User: The target is a FeoA family protein from Clostridia.

Target sequence: MLLSMVSLGEIKKIKELRGKDSVKSHLQSLGFLPGEKIEVISENPSGIILLIKSTKIAINKAMANKIVVE

Starting nanobody, numbered sequentially along the chain: QVQLVETGGGLVQPGGSLRLSCTASGYTGRVVFLNWVRQAPGKGLEWLSGIDVRSGSTYYVDSVKGRFTISRDNAKNTLYLQMNSLQPDDTAVYFCAREVADTGILFRMVYWGQGTQVTVSS

Computed backbone of the complex, before any changes:
Amino acid sequence: MLLSMVSLGEIKKIKELRGKDSVKSHLQSLGFLPGEKIEVISENPSGIILLIKSTKIAINKAMANKIVVE
Amino acid sequence: QVQLVETGGGLVQPGGSLRLSCTASGYTGRVVFLNWVRQAPGKGLEWLSGIDVRSGSTYYVDSVKGRFTISRDNAKNTLYLQMNSLQPDDTAVYFCAREVADTGILFRMVYWGQGTQVTVSS
Repeated sequence: MLLSMVSLGEIKKIKELRGKDSVKSHLQSLGFLPGEKIEVISENPSGIILLIKSTKIAINKAMANKIVVE
Repeated sequence: QVQLVETGGGLVQPGGSLRLSCTASGYTGRVVFLNWVRQAPGKGLEWLSGIDVRSGSTYYVDSVKGRFTISRDNAKNTLYLQMNSLQPDDTAVYFCAREVADTGILFRMVYWGQGTQVTVSS
């Protein structure tokens, strides 16, 4: 499922990344790797706030649609 | 390093008012979104209000609309939350959160304050 479909407070694992290679590389450097846990901790009008490897990162919905979780 | 400090919390009776402040210091970067979030005892985070820095648009969750007002003072690097008509279920730790653009706009790092306690009790 896409990360944009995950409910607030749910914990999922990253399955794959989509999009341009440069975007995927940047996501990977921030810890967005297959098997890594990700939690949606907040939603706001600008997008979603995530917890990954103890780091809080905000992304918009377009970017959330490039991250496949299970 | 960004440091965010919330002030203005305290004990207030039902129906009362408080004004929270959040001052940022020691940072550089392009702020893109400003947030107030709270956490009641034993519960998860609840987003309350925000400002889109670029457009100046303000946003509120329905449960606080009409009672809470978000504002800012750029000269003082301070975010405010005016809270009126407070009720016991507004009791929580209140946090400000600052979203700062990394390279480009794809990702925003989120900096939190330490929180300020608001207790509404008769």

Model: The structures and binding effects here are all computed, reflecting a model's judgment of each interface rather than a measurement.

User: What does Leu106Asn do in the binder?

Model: Leu106, in CDR3, rests against the target's Val23 and Met63. The mutation is predicted to be neutral, so the starting design remains the incumbent. Asn106 keeps the Met63 contact and hydrogen-bonds to target Asn60, while binder Arg108 loses a hydrogen bond to target Ser46. The gains and losses may simply cancel.

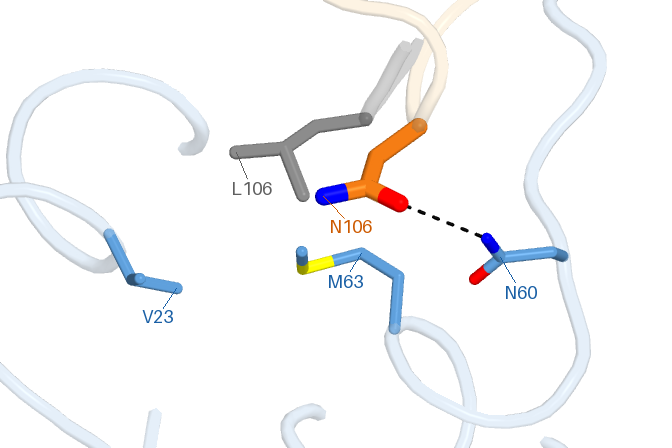
Leu106Asn, with the old side chain in gray, the new one in orange, and target Val23, Asn60 and Met63 in blue. Dashes in these pictures mark polar contacts in a single prediction; only those that persist from model to model count as bonds in the text.

User: What about Phe33Met?

Model: Phe33, in CDR1, lies against a target loop at Asn44, Pro45 and Ser46. The calculation disfavors this mutant and yields no reliable pose. Methionine is hydrophobic too, but its flexible chain may be a poor substitute for a flat ring against proline.

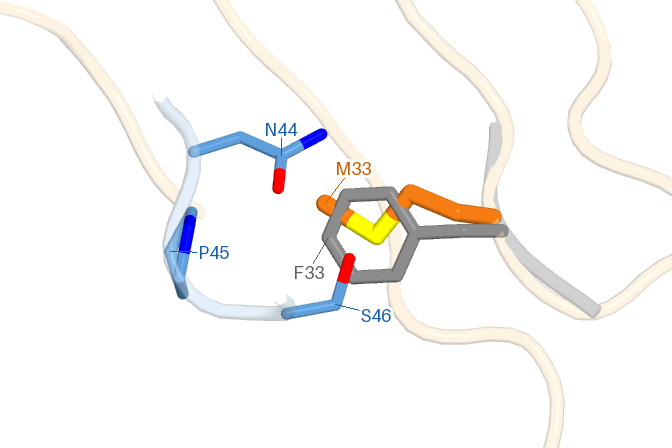
Phe33Met beside target Asn44, Pro45 and Ser46.

User: And Phe33Gln?

Model: This replaces the same ring on the target's Asn44 to Ser46 loop, and it is predicted to be deleterious. The modelled complex is too uncertain to assign contacts, though a polar amide would presumably offer less nonpolar surface to Pro45.

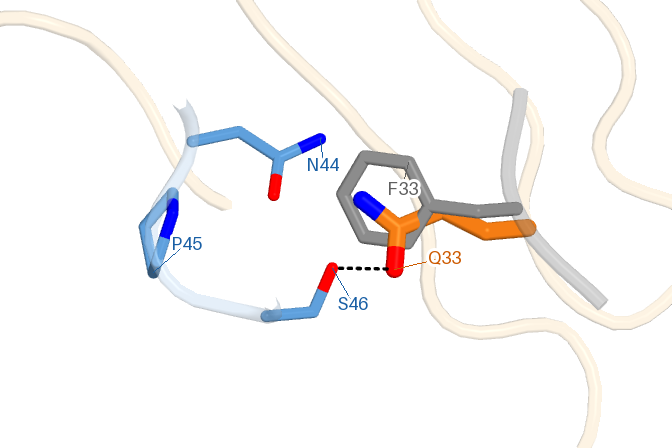
Phe33Gln with target Asn44, Pro45 and Ser46.

User: How does Phe33Glu fare?

Model: Here the ring touching target Asn44, Pro45 and Ser46 gives way to an acid. The mutant is strongly disfavored by the calculation and cannot be placed with confidence. Partly burying a charge probably adds to the cost of losing the ring.

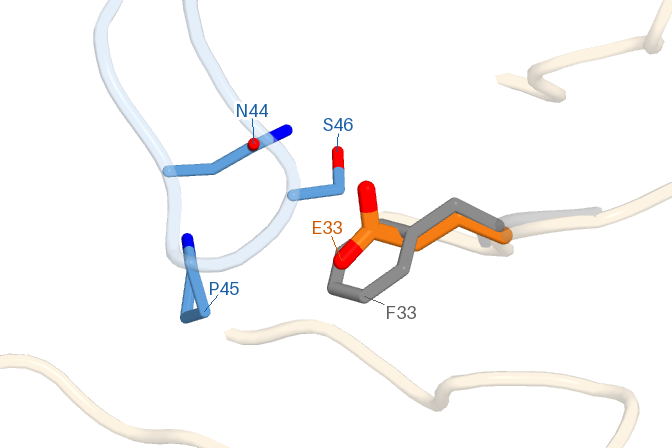
Phe33Glu, laid onto the incumbent's pose, near target Asn44, Pro45 and Ser46.

User: What happens with Val110Ala?

Model: Val110, in CDR3, contacts the target's strand residues Ile49, Lys56, Ile57 and Ala58, and its backbone hydrogen-bonds to that of Lys56. Alanine is predicted to be deleterious, and no dependable pose emerges. It could in principle make the same backbone bond, so the likelier problem is that a lone methyl group fills too little space.

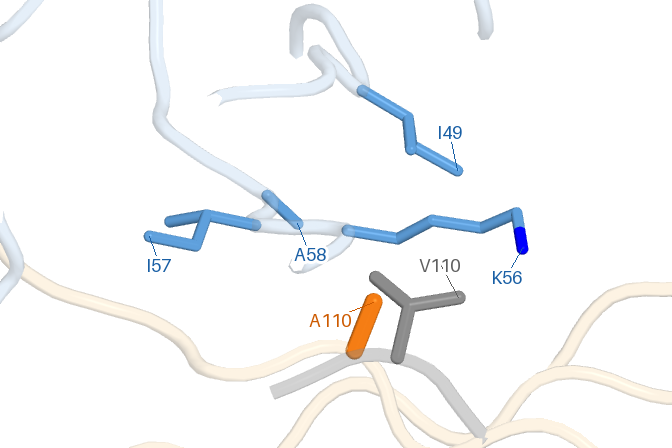
Val110Ala among target Ile49, Lys56, Ile57 and Ala58.

User: What about Phe33Asn + Tyr59Trp?

Model: Tyr59, in CDR2, touches target Pro45, on the loop where Phe33 meets Asn44, Pro45 and Ser46. The pair is disfavored by the calculation, with its contacts unresolved. Losing Phe33 could be explanation enough, but the effect of tryptophan cannot be separated out.

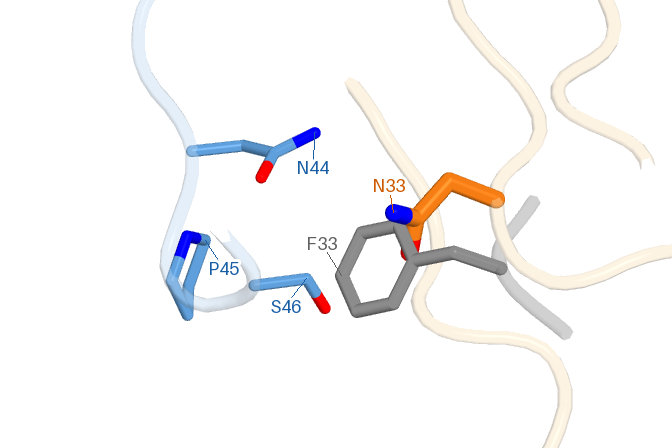
The Phe33Asn mutation beside target Asn44, Pro45 and Ser46.

User: And Tyr59Val by itself?

Model: This changes the tyrosine on target Pro45 while leaving binder Phe33 alone. It is predicted to be deleterious, again without a trustworthy pose. Valine may be too short to reach the proline as an aromatic ring does.

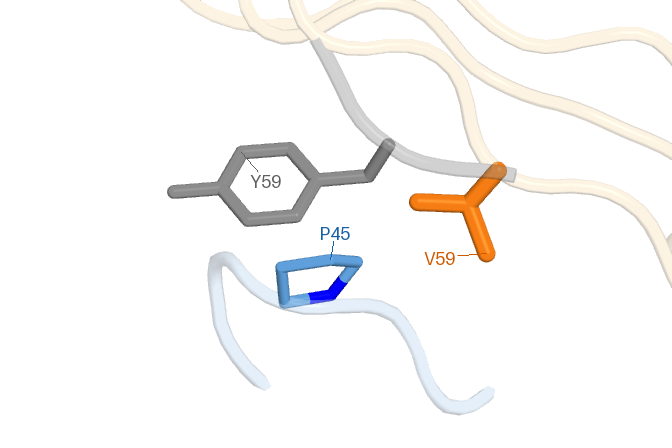
Tyr59Val next to target Pro45.

User: What does Tyr59Phe + Phe107Ile do?

Model: Tyr59 touches target Pro45. Phe107, in CDR3, contacts the target's helical His26, Leu27, Leu30 and Met63, plus strand residues Ile57 and Ile59. The calculation strongly favors this mutant, which becomes the incumbent. Phe59 still lies on Pro45, while Ile107 has a smaller footprint, on His26 and Leu27. The contacts alone do not explain the gain. Isoleucine might fit with less strain, or shedding the tyrosine hydroxyl might ease burial, but neither mutation can be credited separately.

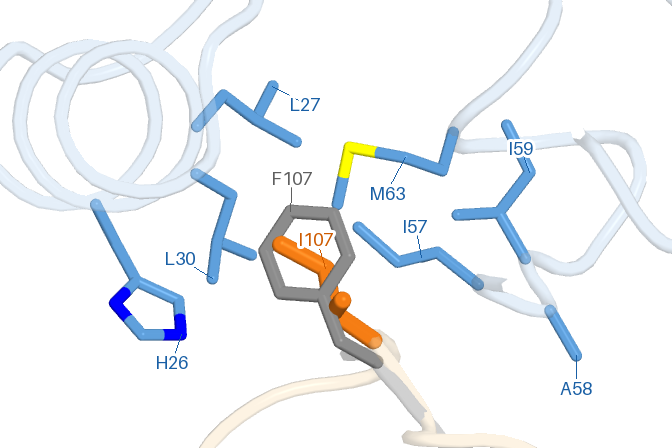
The Phe107Ile mutation among target His26, Leu27, Leu30, Ile57, Ala58, Ile59 and Met63.

User: With both carried forward, what about Met109Arg?

Model: Met109, in CDR3, only grazes target Leu30, Thr55, Lys56 and Ile57. Arginine is predicted to be beneficial and joins the incumbent. It brushes the same residues just as lightly, so the contacts offer no clear reason. A charged side chain may be better suited to a position at the edge of the interface.

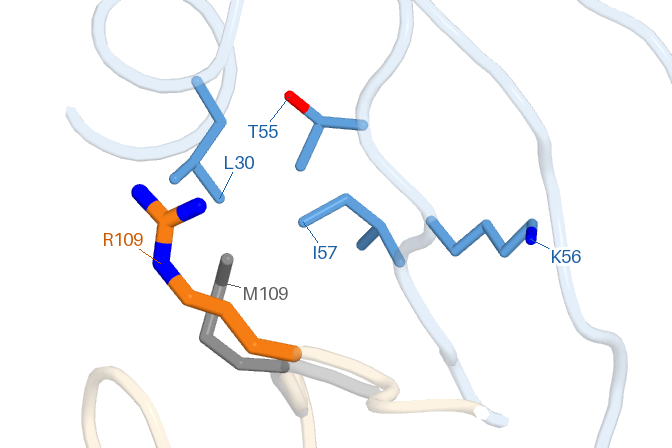
Met109Arg near target Leu30, Thr55, Lys56 and Ile57.

User: How does Arg108Leu compare?

Model: Arg108, in CDR3, hydrogen-bonds to the side chain and backbone of target Ser46. It also rests on target Ala58 and pairs with it backbone to backbone. Leucine is strongly disfavored by the calculation. It preserves the Ala58 interactions but cannot bond to Ser46. Binder Asp102 also loses its hydrogen bond to target His26, although binder Ile107 picks up target Leu30. The polar tip of arginine appears to supply something that hydrophobic bulk cannot.

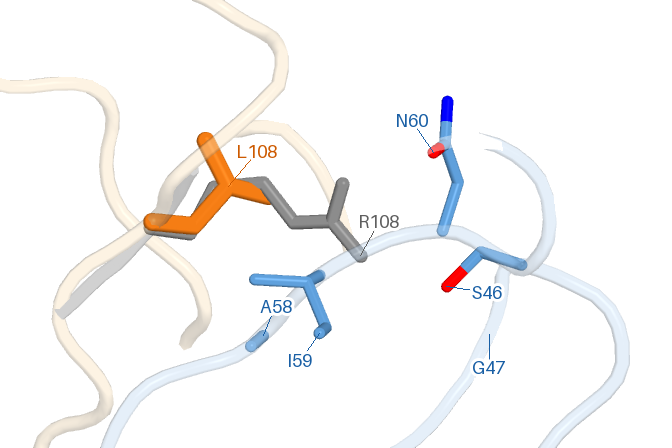
Arg108Leu with target Ser46, Gly47, Ala58, Ile59 and Asn60.

User: And Arg108Ala + Arg109Glu?

Model: Arg108 engages target Ser46 and Ala58, while Arg109 skims Leu30, Thr55, Lys56 and Ile57. Together the mutations are predicted to be highly deleterious. Ala108 retains only the backbone bond to Ala58, and Glu109 makes glancing contact with Thr55 and Lys56. The binder's Phe33 slips off target Asn44 and its Asp102 loses the bond to target His26, while framework Leu45 gains contact with target Ile41. Losing the Ser46 bonds is a plausible cause, but the charge reversal at 109 may contribute.

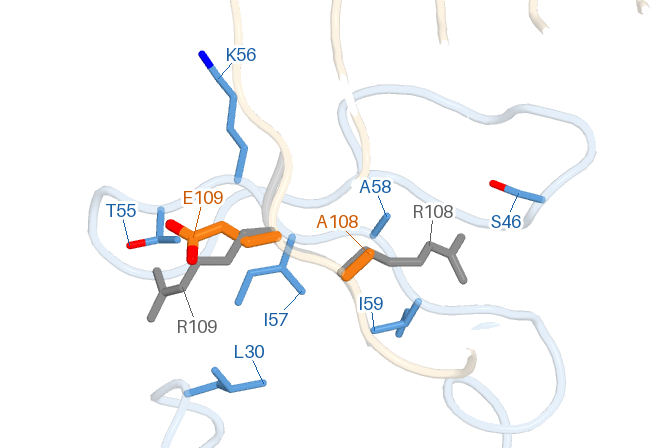
Arg108Ala + Arg109Glu amid target Leu30, Ser46 and Thr55 through Ile59.

User: What does Phe33Gln do in this incumbent?

Model: Phe33 still covers target Asn44, Pro45 and Ser46, and the calculation strongly disfavors replacing it. Gln33 hydrogen-bonds to Ser46, but binder Asn35 and Glu99 lose their bonds to Asn44, and binder Phe59 leaves Pro45. This suggests that the ring helps seat the target loop against several neighboring binder residues.

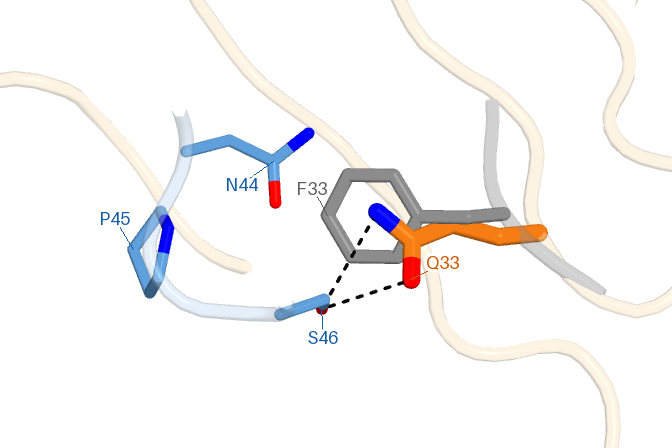
Phe33Gln alongside target Asn44, Pro45 and Ser46.

User: What about Thr103Gly?

Model: Thr103, in CDR3, leans on target His26 and hydrogen-bonds to it. Glycine is favored by the calculation, and this mutant takes over as the incumbent. Gly103 has no consistent target contact, and binder Ile107 loses touch with target Ile59. However, binder Asp102 now settles against His26 and adds a hydrogen bond from its backbone. Glycine's flexibility may let the loop bring this neighbor closer.

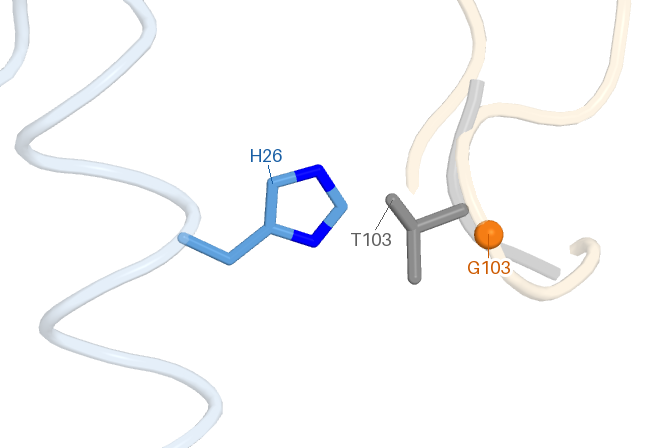
Thr103Gly beside target His26.

User: How does Arg108Gly fare?

Model: In the incumbent, Arg108 bonds to target Ser46, pairs with the Ala58 backbone, and lies along Ala58 and Ile59. The mutation is predicted to be severely deleterious. Gly108 keeps just the backbone bond, and new contacts from binder Ile107 to target Leu30 and Ile59 do not compensate. As with leucine and alanine here, backbone pairing seems insufficient without the side chain that reaches Ser46.

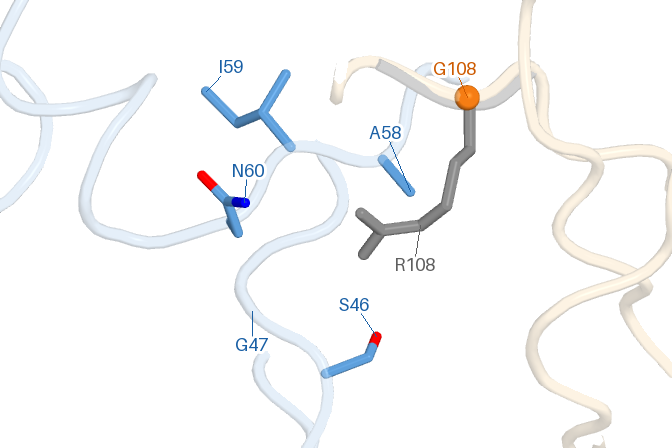
Arg108Gly near target Ser46, Gly47, Ala58, Ile59 and Asn60.

User: And Phe33Gln with Gly103 present?

Model: The Phe33 ring sits on target Asn44, Pro45 and Ser46 as before. Glutamine is disfavored by the calculation here too. It again bonds to Ser46, while binder Asn35 and Glu99 let go of Asn44 and binder Phe59 loses Pro45. Framework Trp112 gains contact with target Ile41, apparently too little to offset the loosened loop contacts.

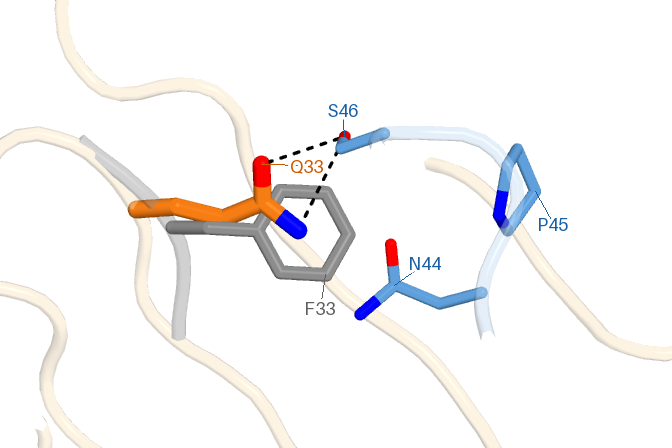
Phe33Gln at the target loop formed by Asn44, Pro45 and Ser46.

User: What does Arg109Lys do?

Model: Arg109 makes only light contact with target Leu30, Thr55, Lys56 and Ile57. The swap is predicted to be neutral, so the incumbent keeps arginine. Lys109 grazes Leu30, Lys56 and Ile57, suggesting that either long, positively charged side chain will serve.

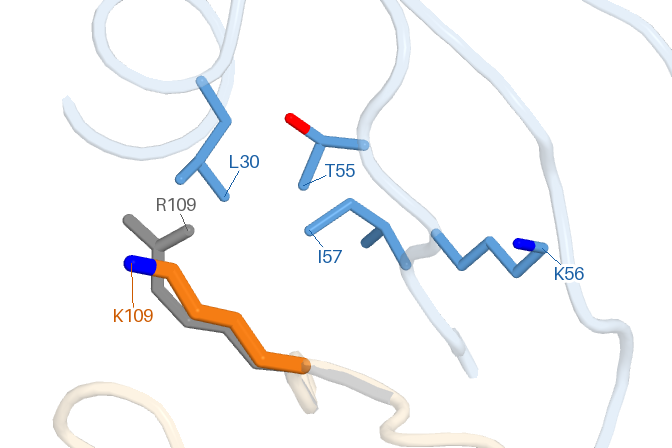
Arg109Lys near target Leu30, Thr55, Lys56 and Ile57.

User: Which design comes out best overall?

Model: The incumbent, carrying Tyr59Phe + Thr103Gly + Phe107Ile + Met109Arg, is strongly favored over the start by the calculation, and its interface is confidently predicted.

Its sequence is: QVQLVETGGGLVQPGGSLRLSCTASGYTGRVVFLNWVRQAPGKGLEWLSGIDVRSGSTFYVDSVKGRFTISRDNAKNTLYLQMNSLQPDDTAVYFCAREVADGGILIRRVYWGQGTQVTVSS

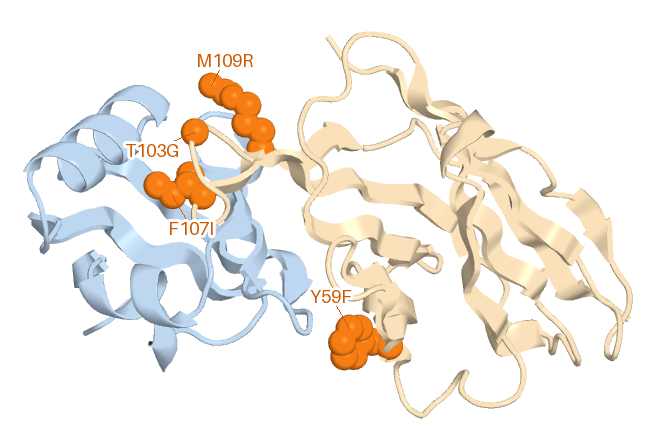
The whole final complex, with the target in pale blue, the binder in pale orange, and side chains that differ from the start as orange spheres.

User: What does this target want from a binder?

Model: At the target's Asn44 to Ser46 loop, the predictions favor aromatic rings supported by hydrogen bonds. The binder's Phe33, Trp47 and Phe59 gather around Pro45, while its Asn35 and Glu99 bond to Asn44 and its Glu99 and Arg108 bond to Ser46.

Along the target strand from Lys56 to Ala58, they favor backbone pairing through binder positions 108 and 110, with arginine at 108 to reach Ser46 and valine at 110 for hydrophobic bulk. Framework Trp112 adds contact with target Ile49 and Lys56.

Near target His26 and Leu27, the favored design has glycine at 103, which seems to let binder Asp102 approach, and isoleucine at 107, though the evidence for isoleucine comes only together with Phe59. There is more latitude at 106, where asparagine matches leucine, and at 109, where arginine is preferred to methionine and lysine does about as well.

The predictions argue against trading the ring at 33 for a flexible, polar or acidic side chain, shrinking 59 to valine or 110 to alanine, and giving up Arg108.